# Mutations in a minibinder against a Photorhabdus protein

The target is the Photorhabdus protein listed as "Photorhabdus luminescens subsp. laumondii TTO1 complete genome segment 15/17", or possibly one domain of it.

Target sequence: MQLSGIYGCSTRIQFSYMDSDGEKYLSNKGNDINLGATKTTDPGDLGVPDGAMIFMHVSVVWGNDNEARQTFLYKKGSQSTASYVISGTTLNNNLGLIDVA

Starting minibinder, the first reference: QRFELFSLLPDPDYLDADGPDGARARARNAEALSRFFHDLRAEMARRFLERHPNEEAAAEYIRSLDQAFEENRAEMRRVAREYGLDRLLAQ

Structure prediction before any mutation:
């Protein structure tokens, strides 16, 4: 949910992922996520192939991107959800995994 | 498998640190951060109890979440001092 009238830097979910040869890619960008909002994304909707090793990557408008250390094996159709929070400033932000359910 | 991102990344009010517009931006950011942190905390508690109807375990999880947010605020304070934007420490 995004609160009306609150504007600020946008973040977008992406994924860094590796193919079977170890080449690293960056997925398509998800939709904008402004301060106070949350979005949930299926990596497949952003072009990540089933079976890829993935890391959460956050694109930060007006700042430095961040990338999580936690690796997941993307499994299409899995009902698991990993939840993250990004905070700090646009130039020095912290991206943390807060839940895996 | 799905991936969820909550944003607590405020406007870059450090770009207008000395002006009256900067003071208003800091007030908006502080209010927004307080509200969004409260909402996130409540939502994560609700989700935990749906999976694990054990209030003691939920309280422990929420304490760990509070710790993670405090670490994020501490980093914000460090960056603010490093950039000379001590007004972020007042939020």
């Amino acid at each position: 949910m995004q609160l009306s009238g609150i504007y600020g830097c946008s973040t977008r979910i992406q994924f860094s992922y590796m193919d079977s040869d170890g080449e690293k890619y960056l997925s398509n960008k998800g939709n904008d996520i402004n301060l106070g909002a949350t979005k949930t994304t299926d990596p497949g909707d952003l072009g990540v192939p089933d079976g890829a090793m993935i890391f959460m990557h956050v694109s930060v408008v007006w700042g430095n991107d961040n990338e999580a250390r936690q690796t997941f094996l993307y499994k299409k159709g899995s009902q698991s959800t990993a939840s993250y929070v990004i905070s700090g400033t646009t130039l020095n932000n912290n991206l943390g995994l807060i839940d895996v359910a | 498998q799905r991936f969820e991102l909550f944003s607590l990344l405020p406007d870059p009010d450090y770009l207008d640190a000395d002006g009256p517009d900067g003071a208003r931006a800091r007030a908006r950011n502080a209010e927004a951060l307080s509200r969004f942190f409260h909402d996130l905390r409540a939502e994560m508690a609700r989700r935990f109890l749906e999976r694990h109807p054990n209030e003691e375990a939920a309280a422990e999880y929420i304490r760990s979440l509070d710790q993670a947010f405090e670490e994020n605020r501490a980093e914000m304070r460090r960056v603010a001092r490093e950039y000379g934007l001590d007004r972020l420490l007042a939020q």

All structures and binding effects here are computed predictions, and experiments might show something different.

1. Would you expect L8I to destabilise the binder–target complex? No, the complex is likely stabilised by a wide margin, and this mutant becomes the reference. In the binder's strand, I8 keeps the backbone hydrogen bond to target I86 and the contact with S87, but leaves V85. Its binder neighbour S7 gains a hydrogen bond to target T11. Isoleucine branches at the β-carbon and favours extended backbones, so it may steady the strand.

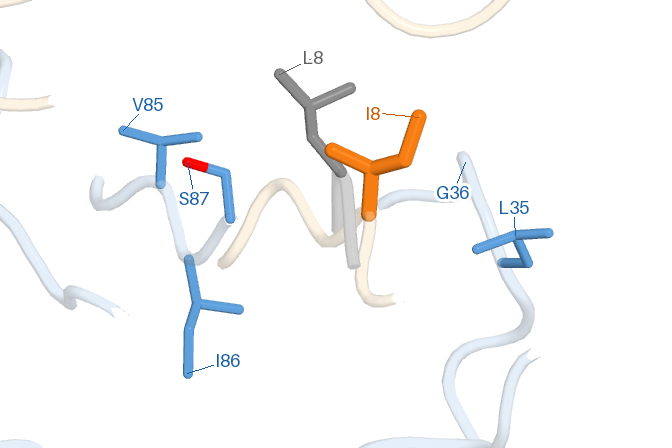
L8I beside target V85, I86 and S87, with the old side chain in gray, the new one in orange and target residues in blue. Here and below, any dashes link polar atoms that lie close in one sampled model; a bond that most other predictions lack is treated as absent in the text.

2. Is binding enhanced in the F6W/R28L/E75D mutant? No, predicted binding is essentially unaltered, and the reference stands. On the strand, W6 lies against target T38 and V85 as phenylalanine did, suggesting room for a larger ring. In the helices, L28 trades a hydrogen bond to the backbone of target S4 for contact with G5, while the shorter D75 only grazes target N94.

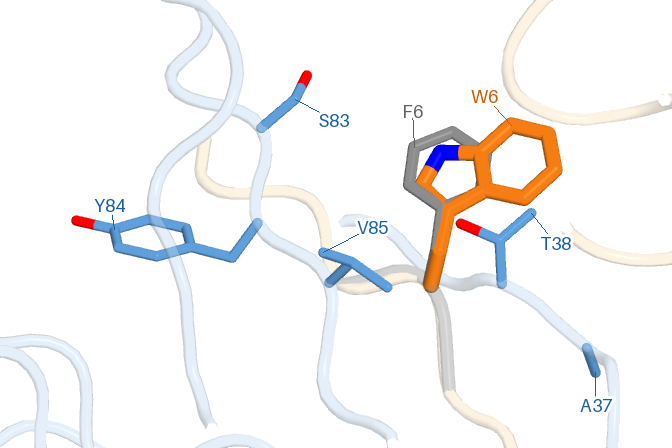
F6W with target T38, Y84 and V85.

3. Gain, loss or no change from F6H/N29Y/N72H/E75N? A predicted gain, so all four mutations join L8I in the reference. H6 gives up target V85 but hydrogen-bonds to T38, which a phenylalanine side chain cannot do. In the second helix, Y29 reaches target L35. In the third, H72 keeps the hydrogen bond to target S87 and settles against V85, S87 and N94, while binder N75 makes only glancing contacts. The new rings may all help, but their effects cannot be separated.

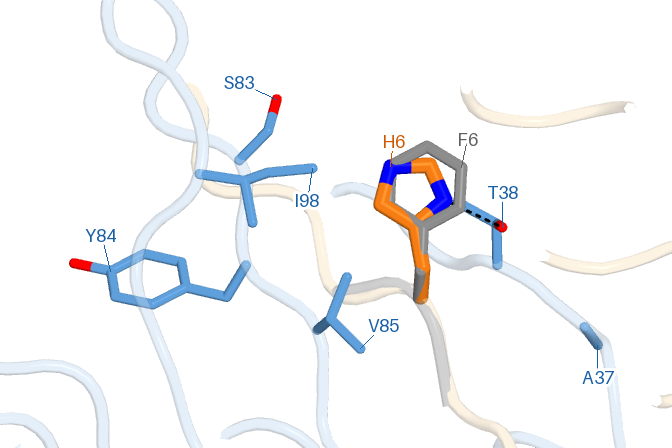
F6H near target A37, T38 and V85.

4. Would you expect Q1D/A25L/F36L/R47A to destabilise the complex? Yes, it is likely much less stable. At the binder's N-terminus, D1 still engages target Y74, K75 and S78. In the second helix, L36 keeps target V85 but loses G36, L25 brushes target L35, and A47 drops a faint contact with target S83. Binder I8 and P10 both come off target L35. Removing the F36 ring is one plausible cause among several.

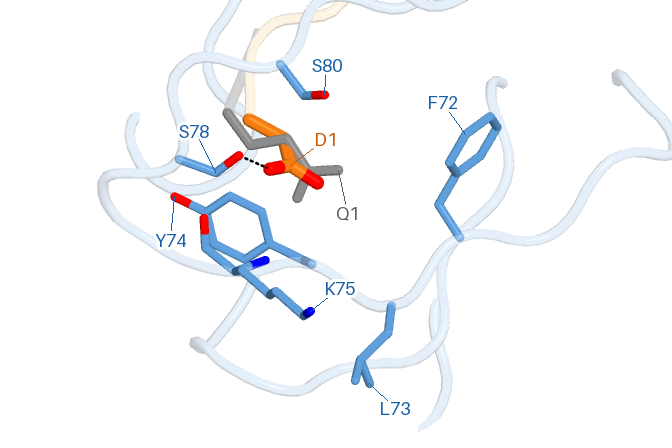
Q1D with target Y74, K75 and S78.

5. Does L9N/Y14P/A25V enhance binding? No, predicted binding is greatly diminished. Binder L9, just past the strand, nestles among target T11, V60, I86 to T90, and N93, whereas polar N9 only skims that area. Proline in the first helix gives up the tyrosine's contact with target Y7 and may distort the backbone. Position 25 has no lasting contact before or after. A new backbone hydrogen bond from binder I8 to target G88 does not offset the losses.

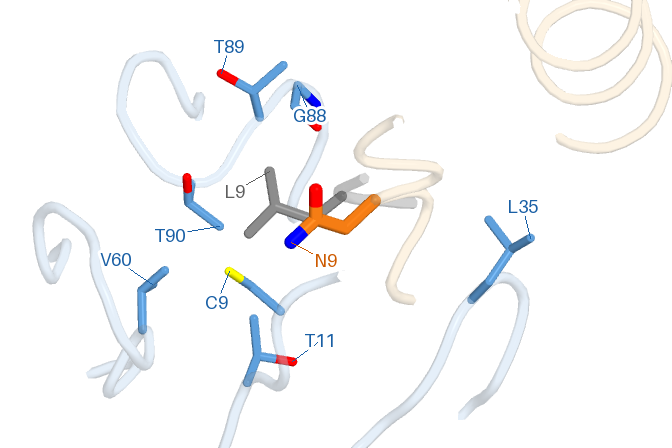
L9N with target T11, V60, G88 and T89.

6. Gain, loss or no change from E4Y/L5N/L9F? A large predicted loss, and the binder can no longer be placed reliably. In the reference, E4 hydrogen-bonds to target T40 and S83, and L5 sits among target I13, I33, V58, Y84, V85 and I86. Burying an amide in that hydrophobic pocket is probably costly, although the bulky rings at positions 4 and 9 could also contribute.

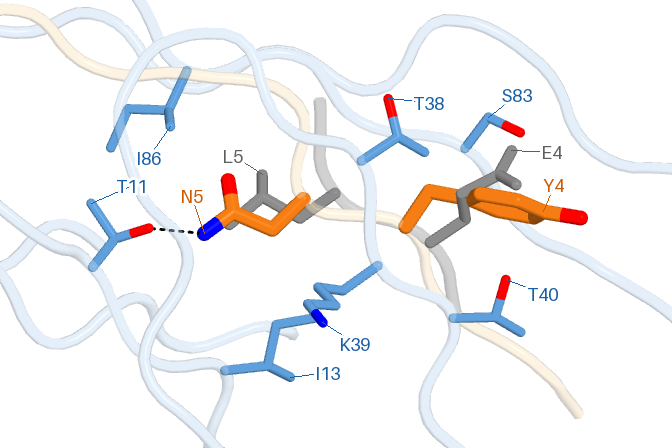
L5N and E4Y near target I13, T40, S83 and I86.

7. Would you expect L9N alone to destabilise the complex? Yes, it is likely destabilised. N9 touches target S87 and T89 and forms a backbone hydrogen bond with T90, but lacks leucine's reach to T11, V60 and I86. Binder I8 and A32 also lose target L35. In this sequence background, the new bond seems a poor exchange for the hydrophobic packing.

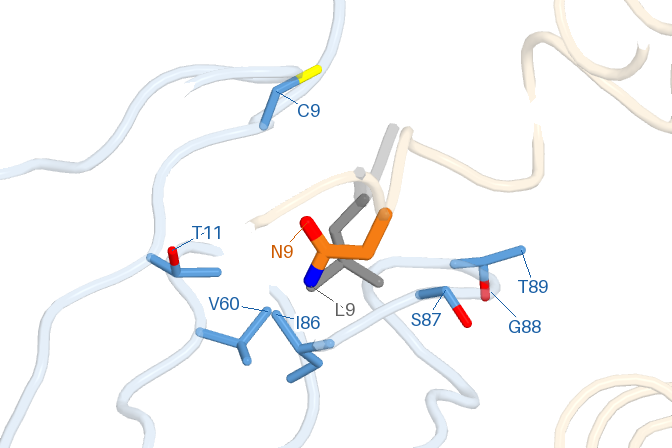
L9N beside target V60, I86, S87 and T89.

8. Is binding enhanced in the E4D/Y14R/A32E mutant? No, it is predicted to fall sharply, with no dependable bound arrangement to inspect. The reference offers only clues: aspartate may be too short to reproduce the hydrogen bonds from E4 to target T40 and S83, arginine replaces a ring resting on target Y7, and glutamate puts a charge where alanine meets the hydrophobic target L35.

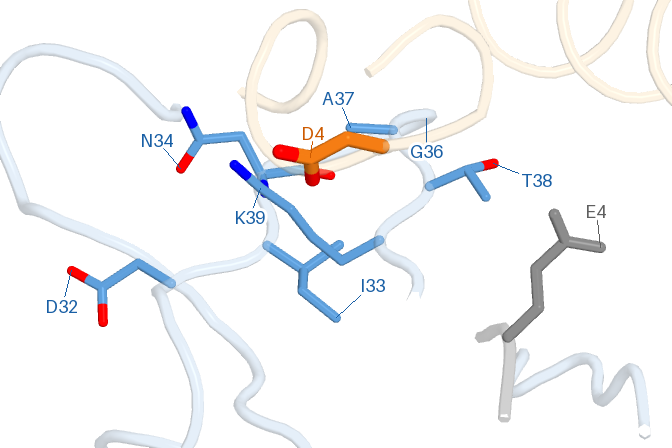
E4D, laid onto the reference's pose, near target A37, T38 and K39.

9. Gain, loss or no change from L5F/L9H/Y61N? A heavy computed loss, with the binder's placement too uncertain to assign new contacts. Phenylalanine may overfill the L5 pocket between target I13, I33 and V58. Histidine also brings polarity to the loop site near target V60, and N61 removes a third-helix tyrosine that hydrogen-bonds to target D99. Any of these could matter.

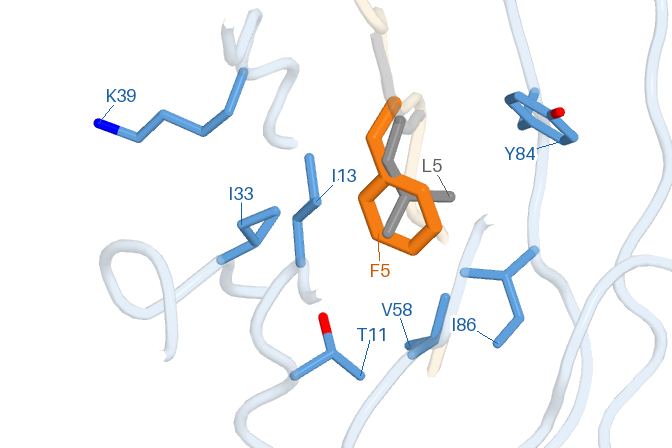
L5F among target I13, I33, V58 and I86.

10. Would you expect L65I to destabilise the complex? No, stability likely stays about the same, and the reference is kept. In the third helix, L65 rests on target I98, whereas I65 only brushes I98 and D99. Binder A68 picks up contact with target I98, which may compensate.

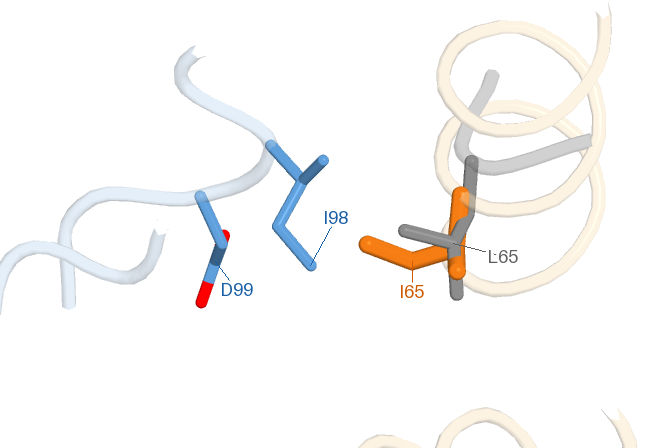
L65I next to target I98 and D99.

11. Does F36H enhance binding? No, modelled binding is diminished. From the second helix, F36 covers target G36 and V85, while the smaller, more polar histidine hardly reaches G36 and leaves V85. Binder I8 loses its packing against target L35 and S87, and binder A32 also leaves L35. The phenyl ring appears to help hold this cluster together.

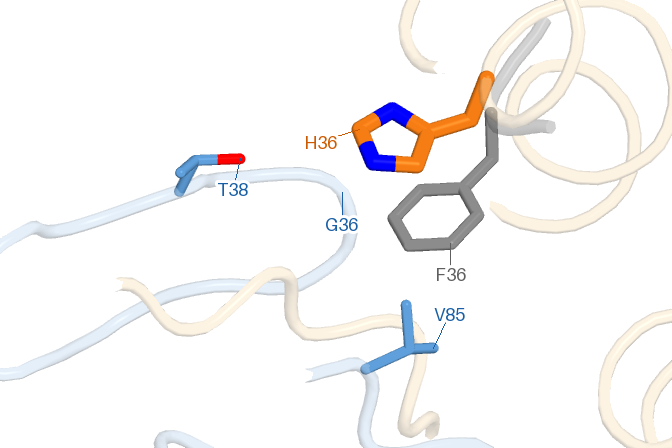
F36H with target G36, T38 and V85.

12. Gain, loss or no change from S7W? A large predicted loss. Tryptophan keeps this strand position's hydrogen bonds to target T11, G36 and A37, and spreads onto C9, N34, L35 and I86. However, binder I8 and P10 lose target L35, and binder L9 loses target T11. The big ring probably makes its contacts by displacing its neighbours, so touching more of the target need not mean fitting better.

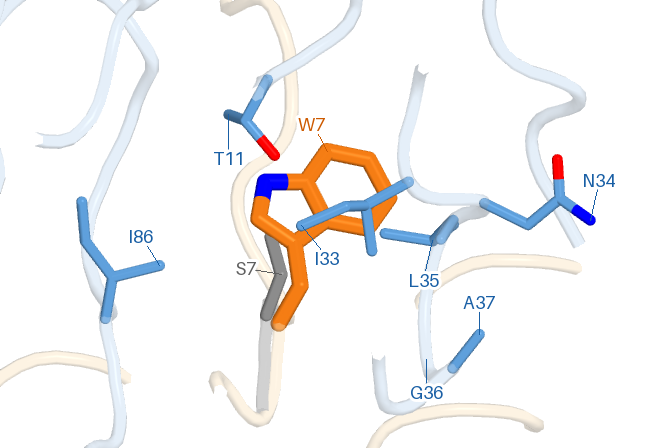
S7W among target T11, I33, L35 and I86.

13. Would you expect L5I/H6F/I8P/A27V to destabilise the complex? Yes, it is likely destabilised severely. I5 loses target I33, V85 and the backbone bond to K39, and F6 loses the hydrogen bond to target T38. P8, which has no backbone NH to donate, no longer pairs with target I86. Helical position 27 stays clear of the target. The three strand mutations together seem to loosen the pairing on both edges.

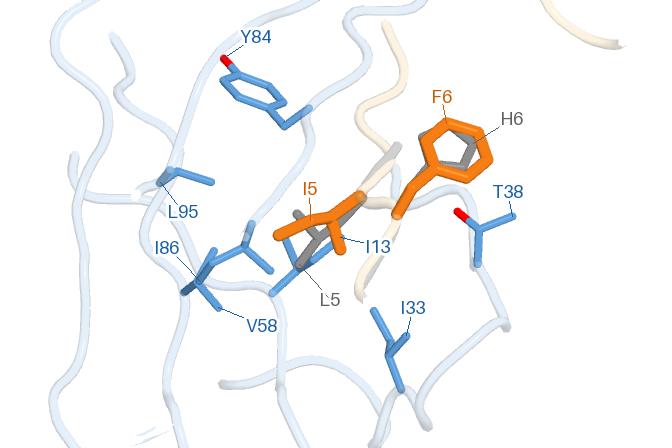
L5I and H6F with target I13, I33, T38 and Y84.

14. Is binding enhanced by P12T/Y14M/F36Q? No, it is predicted to be diminished. In the first helix, T12 keeps target T89 but loses L91, and M14 leaves target Y7. Q36 retains only a light touch on target G36, echoing histidine and supporting a preference for phenylalanine here. Binder S7 also loses its hydrogen bond to target T11, so the cost may be shared across sites.

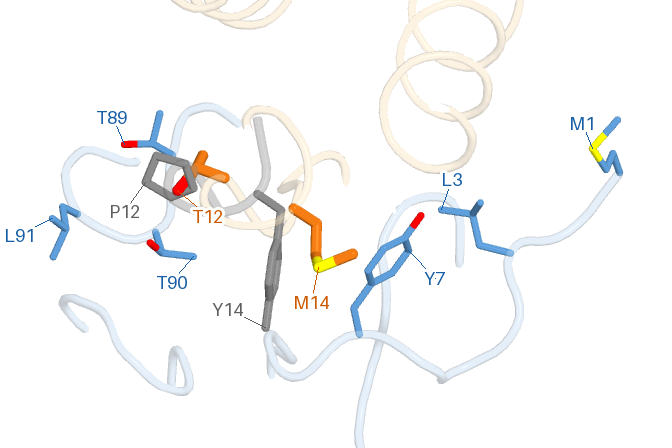
P12T and Y14M near target Y7, T89 and L91.

15. Gain, loss or no change from L9N/A32V/H52N? A predicted gain, and this mutant becomes the reference. N9 lies against target I86 and T89, V32 keeps alanine's contact with target L35, and loop position 52 remains off the interface. Binder I8 adds a backbone bond to target G88, but it does so in mutant 5 too, so the contacts do not fully explain the result. Since L9N alone is unfavourable, its companions evidently matter, perhaps because valine fits target L35 more snugly.

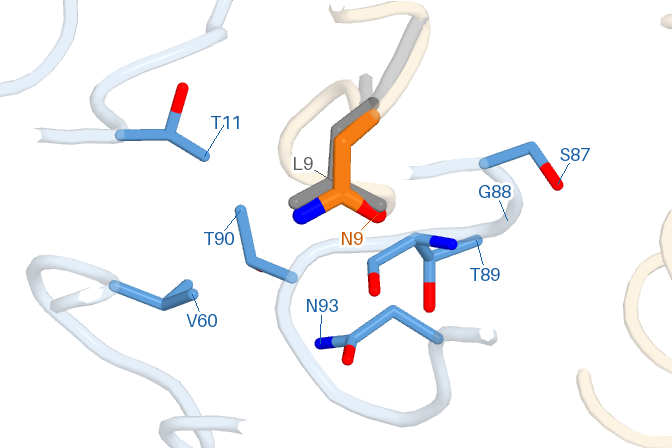
L9N near target T11, G88, T89 and T90.

16. Would you expect R2Q/R47Q/R51N to destabilise the complex? Yes, it is likely far less stable. Q2 preserves strand pairing with target S80 and A82, but exchanges hydrogen bonds to Q79 and T81 for one to D42. In the second helix, Q47 loses a marginal contact with target S83, and N51 loses both the salt bridge to target D99 and contact with A101. The salt bridge may be important, though three positive charges disappear at once.

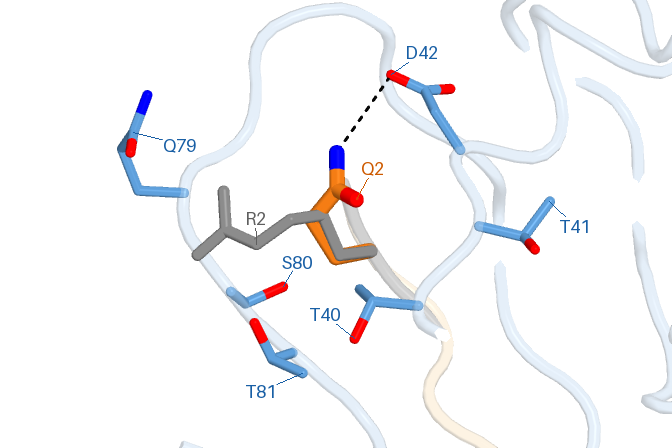
R2Q with target T40, D42, Q79 and T81.

17. Does L5I enhance binding? No, computed binding is diminished. I5 keeps the backbone bond to target K39 and most of the pocket, but loses V85, while binder E4 stops packing against target S83. The same substitution is favourable at position 8, which suggests that this enclosed site selects for leucine's shape as well as its hydrophobicity.

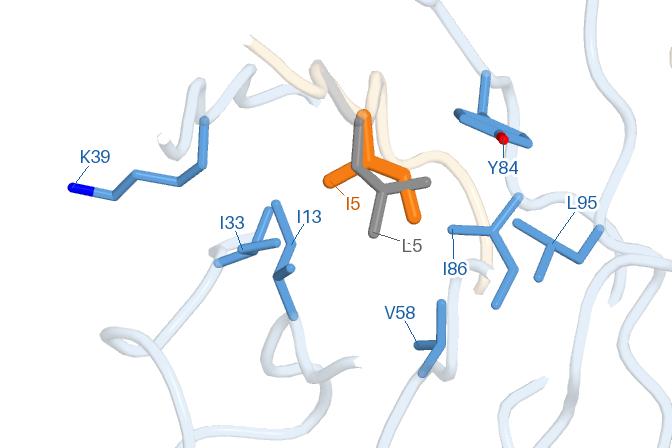
L5I among target I13, I33, V58 and Y84.

18. Gain, loss or no change from H6F/I8P/P10A? A predicted loss. F6 forfeits the hydrogen bond to target T38, and P8 touches target V85 but loses the backbone bonds to I86 and G88. In the following loop, binder N9 and A10 both gain hydrogen bonds to target G88. These apparently fail to make up for the disrupted strand.

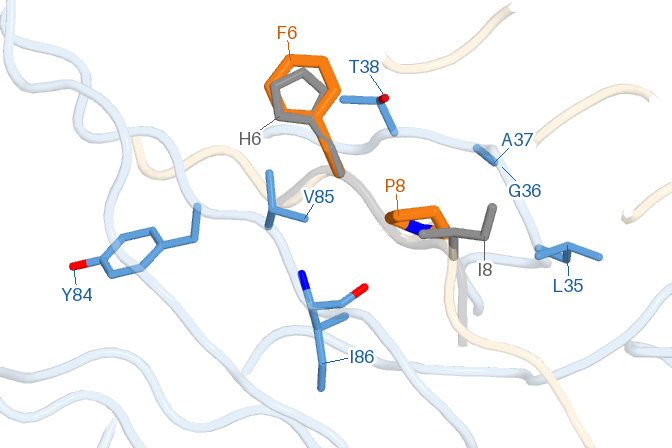
H6F and I8P beside target T38, V85 and I86.

The best design overall is mutant 15, which carries F6H/L8I/L9N/N29Y/A32V/H52N/N72H/E75N. Its interface is modelled with confidence, and it is predicted to bind far better than the starting design.

Final sequence: QRFELHSINPDPDYLDADGPDGARARARYAEVLSRFFHDLRAEMARRFLERNPNEEAAAEYIRSLDQAFEEHRANMRRVAREYGLDRLLAQ

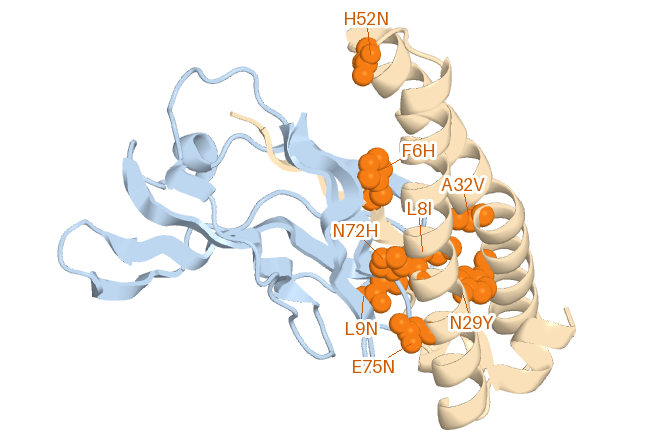
The whole final complex, with the target in pale blue, the binder in pale orange and side chains that differ from the start as orange spheres.

The predictions favour a binder whose residues 2 to 8 form a strand paired on both edges, with target G36 to T41 on one side and S80 to G88 on the other. Binder F3, never varied here, sits among target F15, I54, M56 and F72, and leucine is the best residue tried in the pocket at position 5. Small serine suits position 7, and isoleucine suits position 8. Position 6 accepts several rings, with histidine adding a hydrogen bond to target T38.

Beyond the strand, the predictions favour phenylalanine at binder position 36 and, less certainly, a small hydrophobic residue at 32 facing target L35. Binder R2, E4, Y14, Y29, R51 and H72 look worth keeping, although the evidence comes from combined mutations. Position 9 depends on context, with asparagine favoured only alongside A32V/H52N. The changes most clearly disfavoured are tryptophan at 7, isoleucine at 5 and histidine at 36. Combined mutants also argue against proline at 8, a polar or aromatic residue at 5, and removing the arginines at 2, 47 and 51 together.